The target is a DUF2461 family protein from Microcella.

Target sequence: MSSHNLAPAVAWFERVAADNTREFWQRERSAYRSDVSGPFAALLAEVDRDASAWKVYRPHNDTRFGSDRGPLKTFIGALRVEPDGTGRYLQLDARGLLASSGMPFLAPDQLPRWRAALLDTPGSAFASAVERATAAGGTLKSGYPEPLVRAPRGVDPEHPRIVWLRWKGVEVYGRHAADAPDAAAAIRSTWDAGAEVCRWLAEHVGPSALERPRR

Starting nanobody, numbered sequentially rather than by an antibody scheme: QVQLQESGGGLVQAGGSLRLSCAASGRTSSLNIMGWFRQAPGKEREFVTAISWSGGSTNYADSVKGRFTISRDNAKNTAYLQMNSLKPEDTAVYYCAGDSGTGMWLLFLADYWGQGTQVTVSS

Backbone model:
Amino acid sequence: MSSHNLAPAVAWFERVAADNTREFWQRERSAYRSDVSGPFAALLAEVDRDASAWKVYRPHNDTRFGSDRGPLKTFIGALRVEPDGTGRYLQLDARGLLASSGMPFLAPDQLPRWRAALLDTPGSAFASAVERATAAGGTLKSGYPEPLVRAPRGVDPEHPRIVWLRWKGVEVYGRHAADAPDAAAAIRSTWDAGAEVCRWLAEHVGPSALERPRR
Amino acid sequence: QVQLQESGGGLVQAGGSLRLSCAASGRTSSLNIMGWFRQAPGKEREFVTAISWSGGSTNYADSVKGRFTISRDNAKNTAYLQMNSLKPEDTAVYYCAGDSGTGMWLLFLADYWGQGTQVTVSS
Repeated sequence: MSSHNLAPAVAWFERVAADNTREFWQRERSAYRSDVSGPFAALLAEVDRDASAWKVYRPHNDTRFGSDRGPLKTFIGALRVEPDGTGRYLQLDARGLLASSGMPFLAPDQLPRWRAALLDTPGSAFASAVERATAAGGTLKSGYPEPLVRAPRGVDPEHPRIVWLRWKGVEVYGRHAADAPDAAAAIRSTWDAGAEVCRWLAEHVGPSALERPRR
Repeated sequence: QVQLQESGGGLVQAGGSLRLSCAASGRTSSLNIMGWFRQAPGKEREFVTAISWSGGSTNYADSVKGRFTISRDNAKNTAYLQMNSLKPEDTAVYYCAGDSGTGMWLLFLADYWGQGTQVTVSS
């Protein structure tokens, strides 16, 4: 039996999807903590004892940034970024839980290192890591923004790893039911499935030159 | 709780220069990274540059390296983007972004965005 009741959060996101308006927020905001952010924070603390390392995103979209999405997010998410440049992500939405890890957005100084490693000897090790992640139940996907349509400049369009060479971010993810019997274990299993891919990313791509702020 | 306001956009001839400003107000002590994105008509949002609050570290998209410079004035909670040698391809709405977290990934999902300022580079 799950120690977390996520059904109210799922229902919240179903209601937001049906009525994504400022009026909805004014009417429903008092329940957000009890139904959504509270249960999500409790789950996050269960999967990672260092809960303060996580950034939990606020419920509002920026509607001015070219969006038809309405003022509210249809999910709640949290991200933890490690010193090695990899991150772990947890999301709850109307479809349940999503866990992922990797480098979902390769910065301009990371992207050349990603491509160089894939073109050279480390590229076969990456392919092996992906096979093991898939066997463990993870799914490799492109990150953000969308991949190049064509091969990167100077890269053979017929390269065996061309699909990944066109990517601009990379993650291993998995989805789980909100009412899974042990949601925390399911989430951790997805991050565990991606661990070898993340180690490869840490070794061959590493962090961006942007410093981590203090305080 | 943080408001970002861009200024300095406009129309300029190719080869010209513009300087954009992004003034932050409100609870600005929580900002750890600021940066600029741009969006041209019919295209997806594109990262331009970012600067860390505490260390002054910067990162630039390849398409703007050597032409654009980001800087900050922490006393004024303002980031600046100096754009030189402008090309028609630089035409876009430029958005300032800011976030309380660390790392480039967080800026892409930033909590705070300005309303945008139009930059138009005519040939």

Every structure here is a model, and every effect on binding is a prediction from that model's interface rather than a measurement.

The first round makes S54D in the binder's CDR2, and it is predicted to be neutral. The serine only grazes target R214, whereas the aspartate forms a salt bridge with target R212, and binder S57 picks up a hydrogen bond to the backbone of target A209. These arginines lie at the target's C-terminal end, where an exposed ion pair may be worth little more than the water it displaces. The starting design remains the parent.

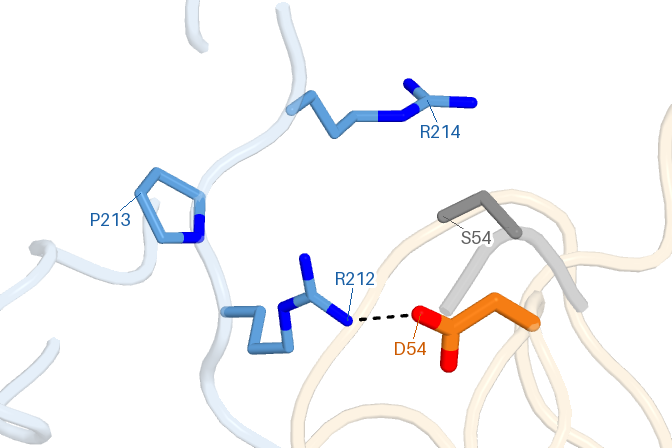
S54D beside target R212, P213 and R214, with the old side chain in gray, the new one in orange and target residues in blue. In every panel, a dashed line is a polar contact in that particular model; the text counts only contacts that most of the models share.

L106V/D111W, both in CDR3, is computed to be strongly unfavorable. In the parent, binder L106 rests against target L79, while binder D111 forms a salt bridge with target K55 and holds target R58 through both packing and a backbone hydrogen bond. The variant has no reliable binding mode to inspect. Putting an indole in place of a carboxylate beside two basic residues is a plausible cause, but the shorter valine could contribute too. Neither change is kept.

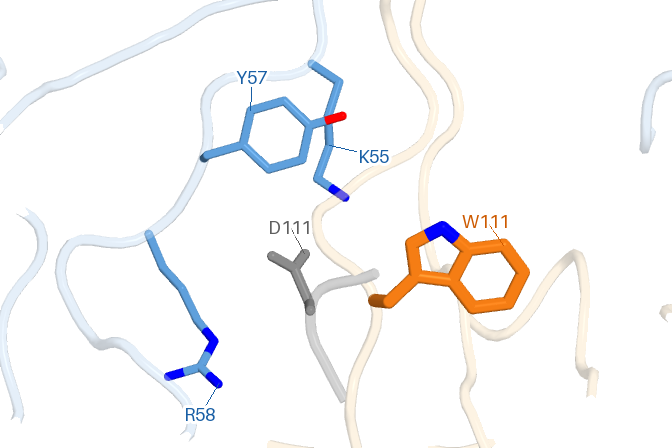
D111W overlaid on the parent's pose, with target K55, Y57 and R58.

Round three pairs T102P with D111K in CDR3, and predicted affinity is far lower. Again the model cannot place the nanobody with any certainty. Binder T102 had been lying against target R212 and P213, and proline may constrain the loop there. Lysine at 111 would bring a positive charge up to target K55 and R58. Suspicion falls on losing the aspartate, though this pair does not isolate it, and the parent stands.

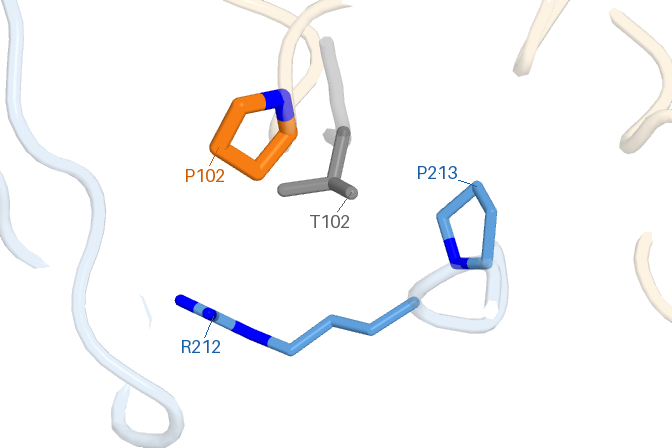
T102P overlaid on the parent's pose, with target R212 and P213.

S54D returns alongside the CDR3 change M104L, and the pair scores level with the parent. This time binder D54 finds no lasting partner, so its earlier salt bridge looks fragile. Binder M104 spans target F105, A107, P108 and L210, but the branched leucine reaches only A107 and L210. Binder F47 also slips off target F105, and binder F108 off target Y144. The site apparently tolerates this thinner packing, but there is no gain to carry forward.

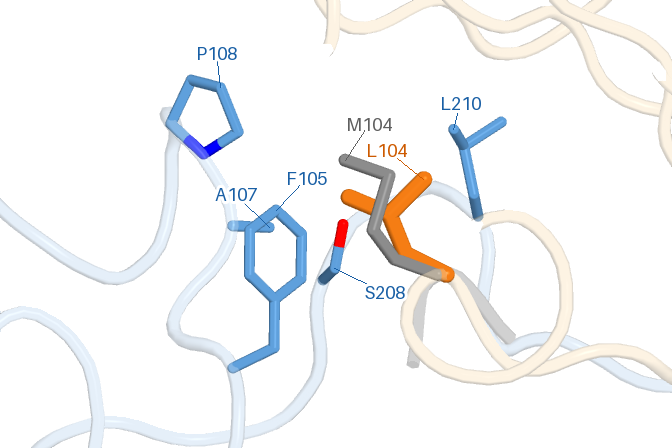
M104L among target F105, A107, P108, S208 and L210.

Next comes I51L/N59M in CDR2, which outperforms the parent in silico. Binder I51 only brushes target L210, and leucine there makes no consistent contact. Binder N59 touches target P108 and L210 and hydrogen-bonds to D109 and S208. Methionine gives up those bonds and lies across P108, D109, A209 and L210. A flexible nonpolar chain probably suits this proline and leucine surface better than an amide, although an indirect effect of L51 cannot be excluded. The gain comes even as binder M104 loses target L210 and binder L106 loses target L79. This variant becomes the parent.

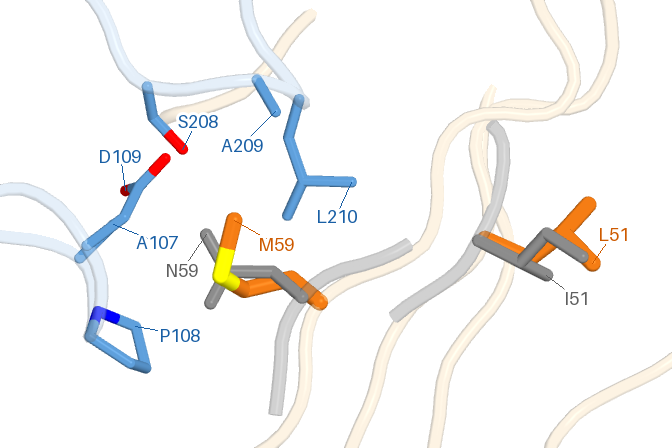
N59M and I51L, with target A107, P108, D109, S208, A209 and L210.

With D99P/S100E in CDR3, the design scores far below the new parent and has no dependable pose. Binder D99 supplies another salt bridge to target K55, which binder S100 only skims in this parent. Proline removes that charge and restricts the backbone near the start of the loop, and a glutamate next door evidently does not rescue the pair. Both changes are dropped.

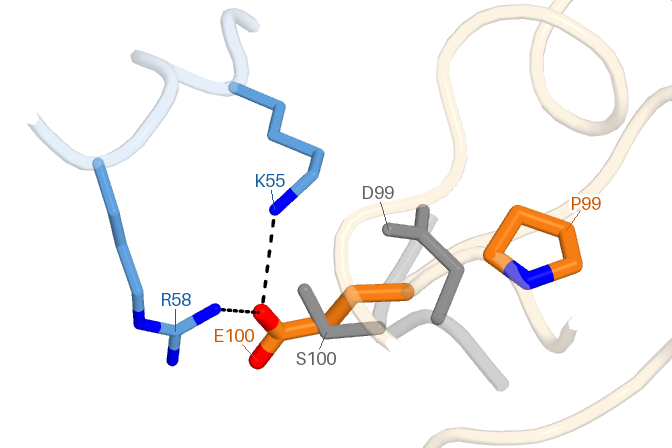
S100E and D99P near target K55 and R58.

The CDR3 change L109I is predicted to be deleterious. Leucine and isoleucine both sit against target Y57, and binder M104 even regains target L210, so the contacts do not explain the loss. Branching closer to the backbone may suit the loop less well. The parent keeps its leucine.

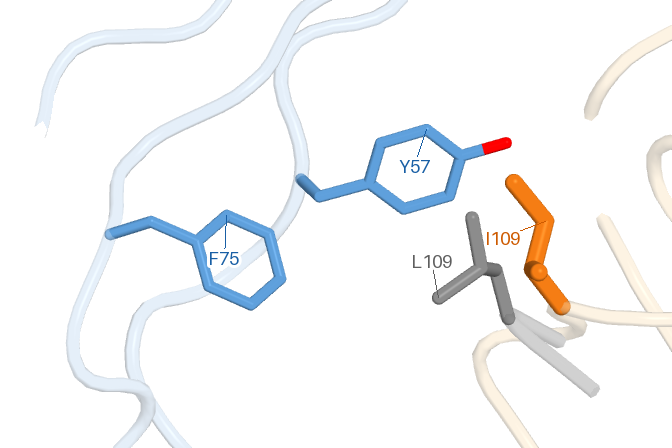
L109I next to target Y57 and F75.

Round eight makes S52T in CDR2, and the change is computed to be favorable. The serine is at the very edge of target L210, while threonine settles against it, presumably through its extra methyl group. Binder M59 lets go of target A209 in this model. The threonine is carried into the parent.

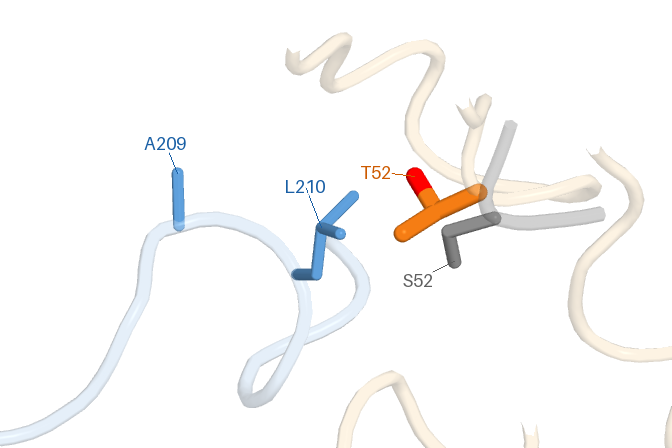
S52T beside target A209 and L210.

For L106Y/F108W in CDR3, predicted affinity is much higher. Binder L106 has no persistent contact in the parent, but tyrosine reaches target K55 and the strand residues L79 and V81, and hydrogen-bonds to the V81 backbone. At binder position 108, phenylalanine touches target Y144, whereas tryptophan lies against target F105 and P145. Binder W105 also gains target F105, while binder T102 loses its packing with target E211. The larger rings seem to fill hydrophobic surface that was underused, with the tyrosine adding a polar anchor. How the credit divides is unknown, and both enter the parent.

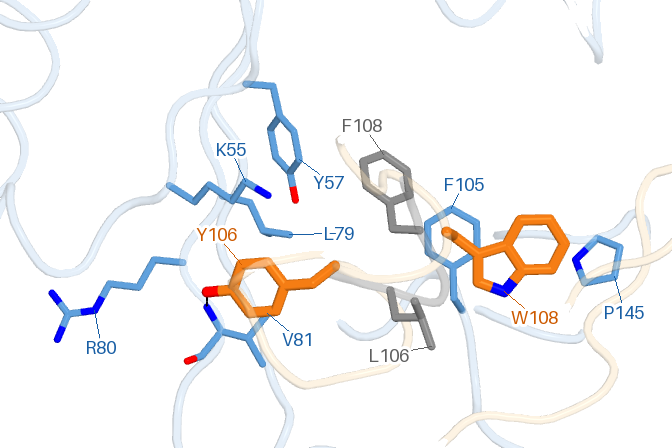
L106Y and F108W, with target K55, Y57, L79, R80, V81, F105 and P145.

G103W/D111S, also in CDR3, underperforms this parent badly in silico. Binder G103 hardly meets target L210 and E211, while the tryptophan contacts target V81, G85, T86, M103 and E211 and hydrogen-bonds to E211. But the nanobody shifts, pulling binder I33 and A50 off target L210 and loosening the packing of binder D99 with target K55. Serine at 111 reduces the K55 salt bridge to a hydrogen bond and gives up target Y57 and R58. The new contacts apparently cost more than they return, and the pair is discarded.

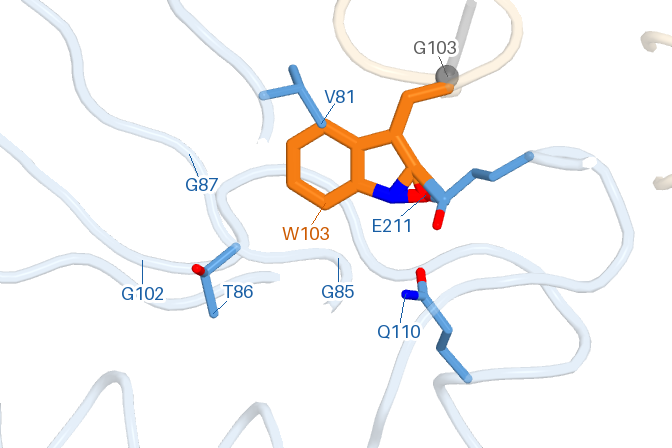
G103W with target V81, G85, T86, G87, G102, Q110 and E211.

In round eleven, the CDR2 pair S57L/M59V is predicted to be strongly deleterious. Binder S57 sits against target A209, and leucine instead contacts P108, L210 and E211. Binder M59, which covers target P108, D109, A209 and L210 in this parent, shrinks to a valine that holds only P108. The pose moves, so that binder T28, N32 and W53 engage target R214 and binder I33 leaves L210. Valine may be too short, leucine too bulky, or both. The parent is unchanged.

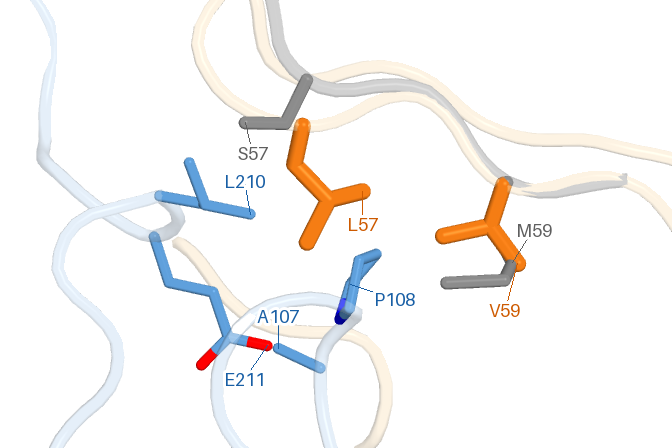
M59V and S57L with target A107, P108, L210 and E211, the old binder overlaid on the new pose.

Combining S57L with T102W in CDR3 also scores far below the parent. The leucine trades target A209 for L210, and the tryptophan reaches target R212 and R214, where threonine had only skirted L210 and E211. Binder W108 gains target Y144, but binder A50, W105 and D111 lose their packing with target L210, F105 and R58, respectively. Bulk at the rim seems to loosen more central contacts. S57L is common to this round and the previous one, which makes it suspect without proving it responsible. Neither change stays.

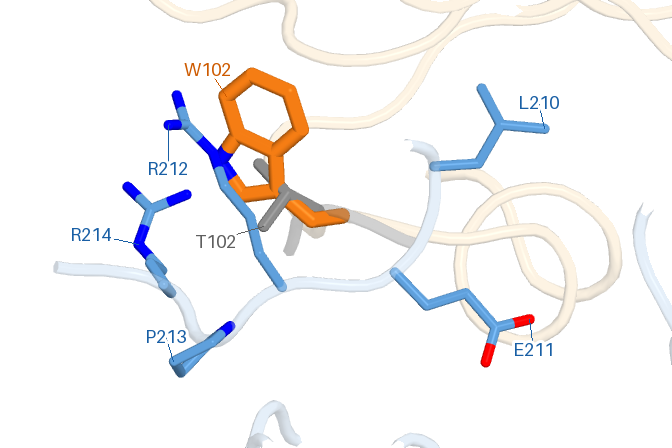
T102W along target L210, E211, R212, P213 and R214.

G103W/W108I in CDR3 is computed to be highly unfavorable. The tryptophan at 103 now contacts target V81, G85, P207, R212 and P213, while isoleucine at 108 keeps target F105 but exchanges P145 for Y144. As in round ten, binder A50 comes off target L210 and binder D99 loses packing with target K55. That repetition suggests the loop needs the small size or backbone freedom of glycine, though removing the ring at 108 may matter as well. The parent is retained.

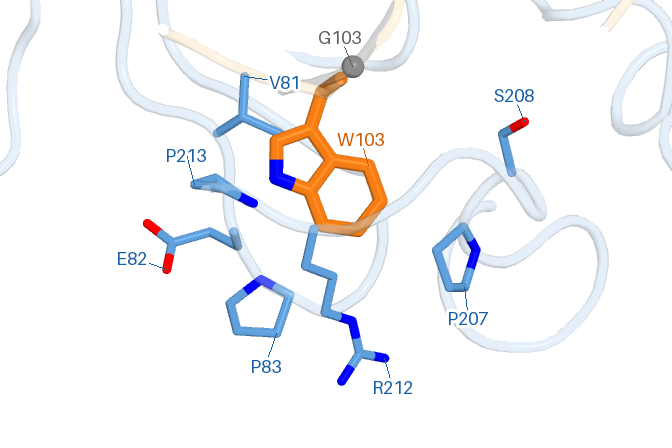
G103W with target V81, E82, P83, P207, S208, R212 and P213.

Predicted affinity is also far lower for S100D/M104W in CDR3. Binder D100 makes a salt bridge with target K55, which the serine hardly reached. Binder M104 touches target F105 and A107 and has a backbone hydrogen bond to E211. Tryptophan loses that bond but forms one to the F105 backbone and spreads over target F105 through P108, as well as L210. These richer contacts do not account for the drop. Another acid beside binder D99 and D111, or strain from the indole, might be responsible, and the pair is set aside.

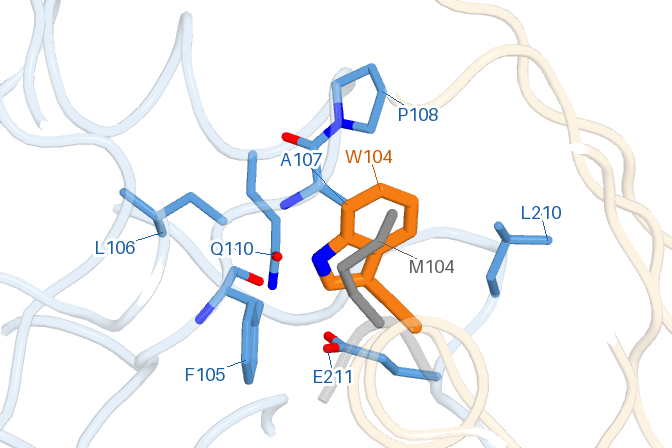
M104W among target F105, L106, A107, P108, Q110, L210 and E211.

Round fifteen lengthens a CDR3 acid with D99E, which is predicted to be neutral. Glutamate preserves both the packing and the salt bridge with target K55, suggesting that charge matters more here than exact length. Binder D111 adds a salt bridge to target K73 and a hydrogen bond to the R58 backbone, with no computed benefit. The parent keeps D99.

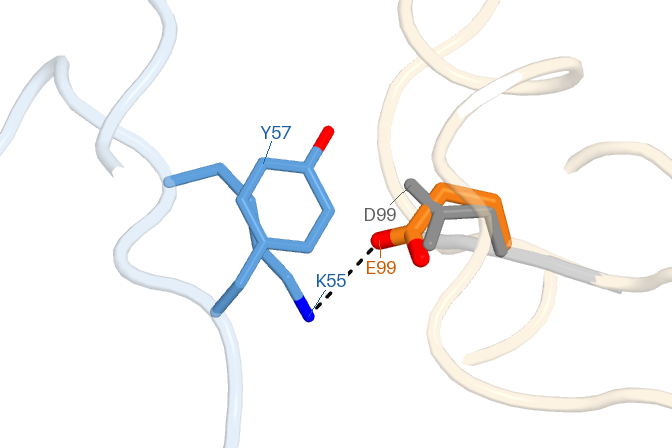
D99E beside target K55 and Y57.

The CDR2 reversion T52S scores about the same as the parent. Serine retreats to the edge of target L210, while binder S57 gains a hydrogen bond to the backbone of target A209. That bond may compensate, or the methyl group may matter less now that CDR3 has changed. The advantage seen in round eight therefore looks dependent on context, and T52 stays.

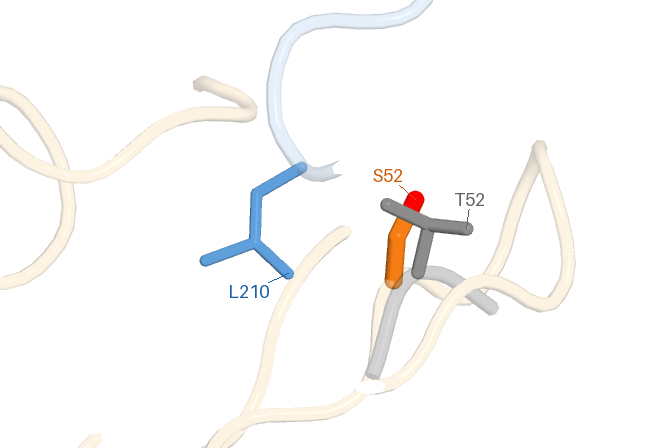
T52S next to target L210.

The best design is the parent from round nine, I51L/S52T/N59M/L106Y/F108W, which scores far above the start and has a confidently modelled interface.

Final sequence: QVQLQESGGGLVQAGGSLRLSCAASGRTSSLNIMGWFRQAPGKEREFVTALTWSGGSTMYADSVKGRFTISRDNAKNTAYLQMNSLKPEDTAVYYCAGDSGTGMWYLWLADYWGQGTQVTVSS

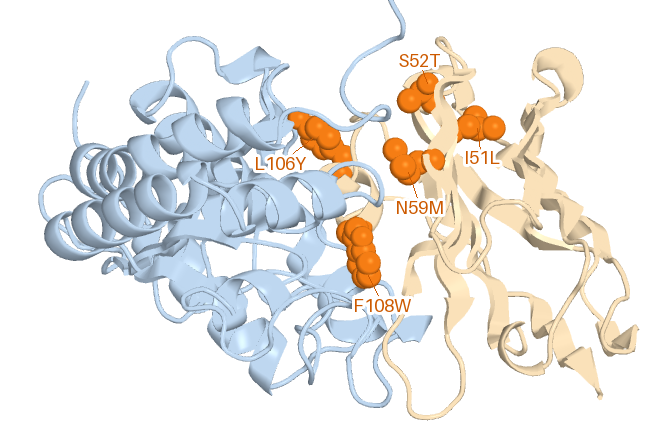
The final complex, with the target in pale blue, the binder in pale orange and side chains that differ from the start as orange spheres.

For this target, the predictions favor a CDR3 that lays aromatic rings on hydrophobic surface and brings acids to the basic loop. Binder W105, Y106 and W108 together cover target L79, V81, Y89, P104, F105 and P145, with the tyrosine also bonding to the V81 backbone. Target K55 is best met by aspartate or glutamate at binder 99 and aspartate at 111. Every variant that removed either charge fares much worse, though always with a second change present. Leucine is preferred to isoleucine at binder 109, against target Y57, and methionine or leucine appears sufficient at 104.

In CDR2, the predictions favor a long, flexible nonpolar side chain at 59 across target P108 and L210, with threonine or serine at 52. Framework Q39, R45, Y95 and W113 surround target F65 and were never varied. On the evidence of paired changes, it is best to avoid bulk at binder 57 and 102 through 104, proline at 99 or 102, and an extra acid at 100. New contacts with the target's C-terminal arginines bring no predicted gain in any variant that makes them.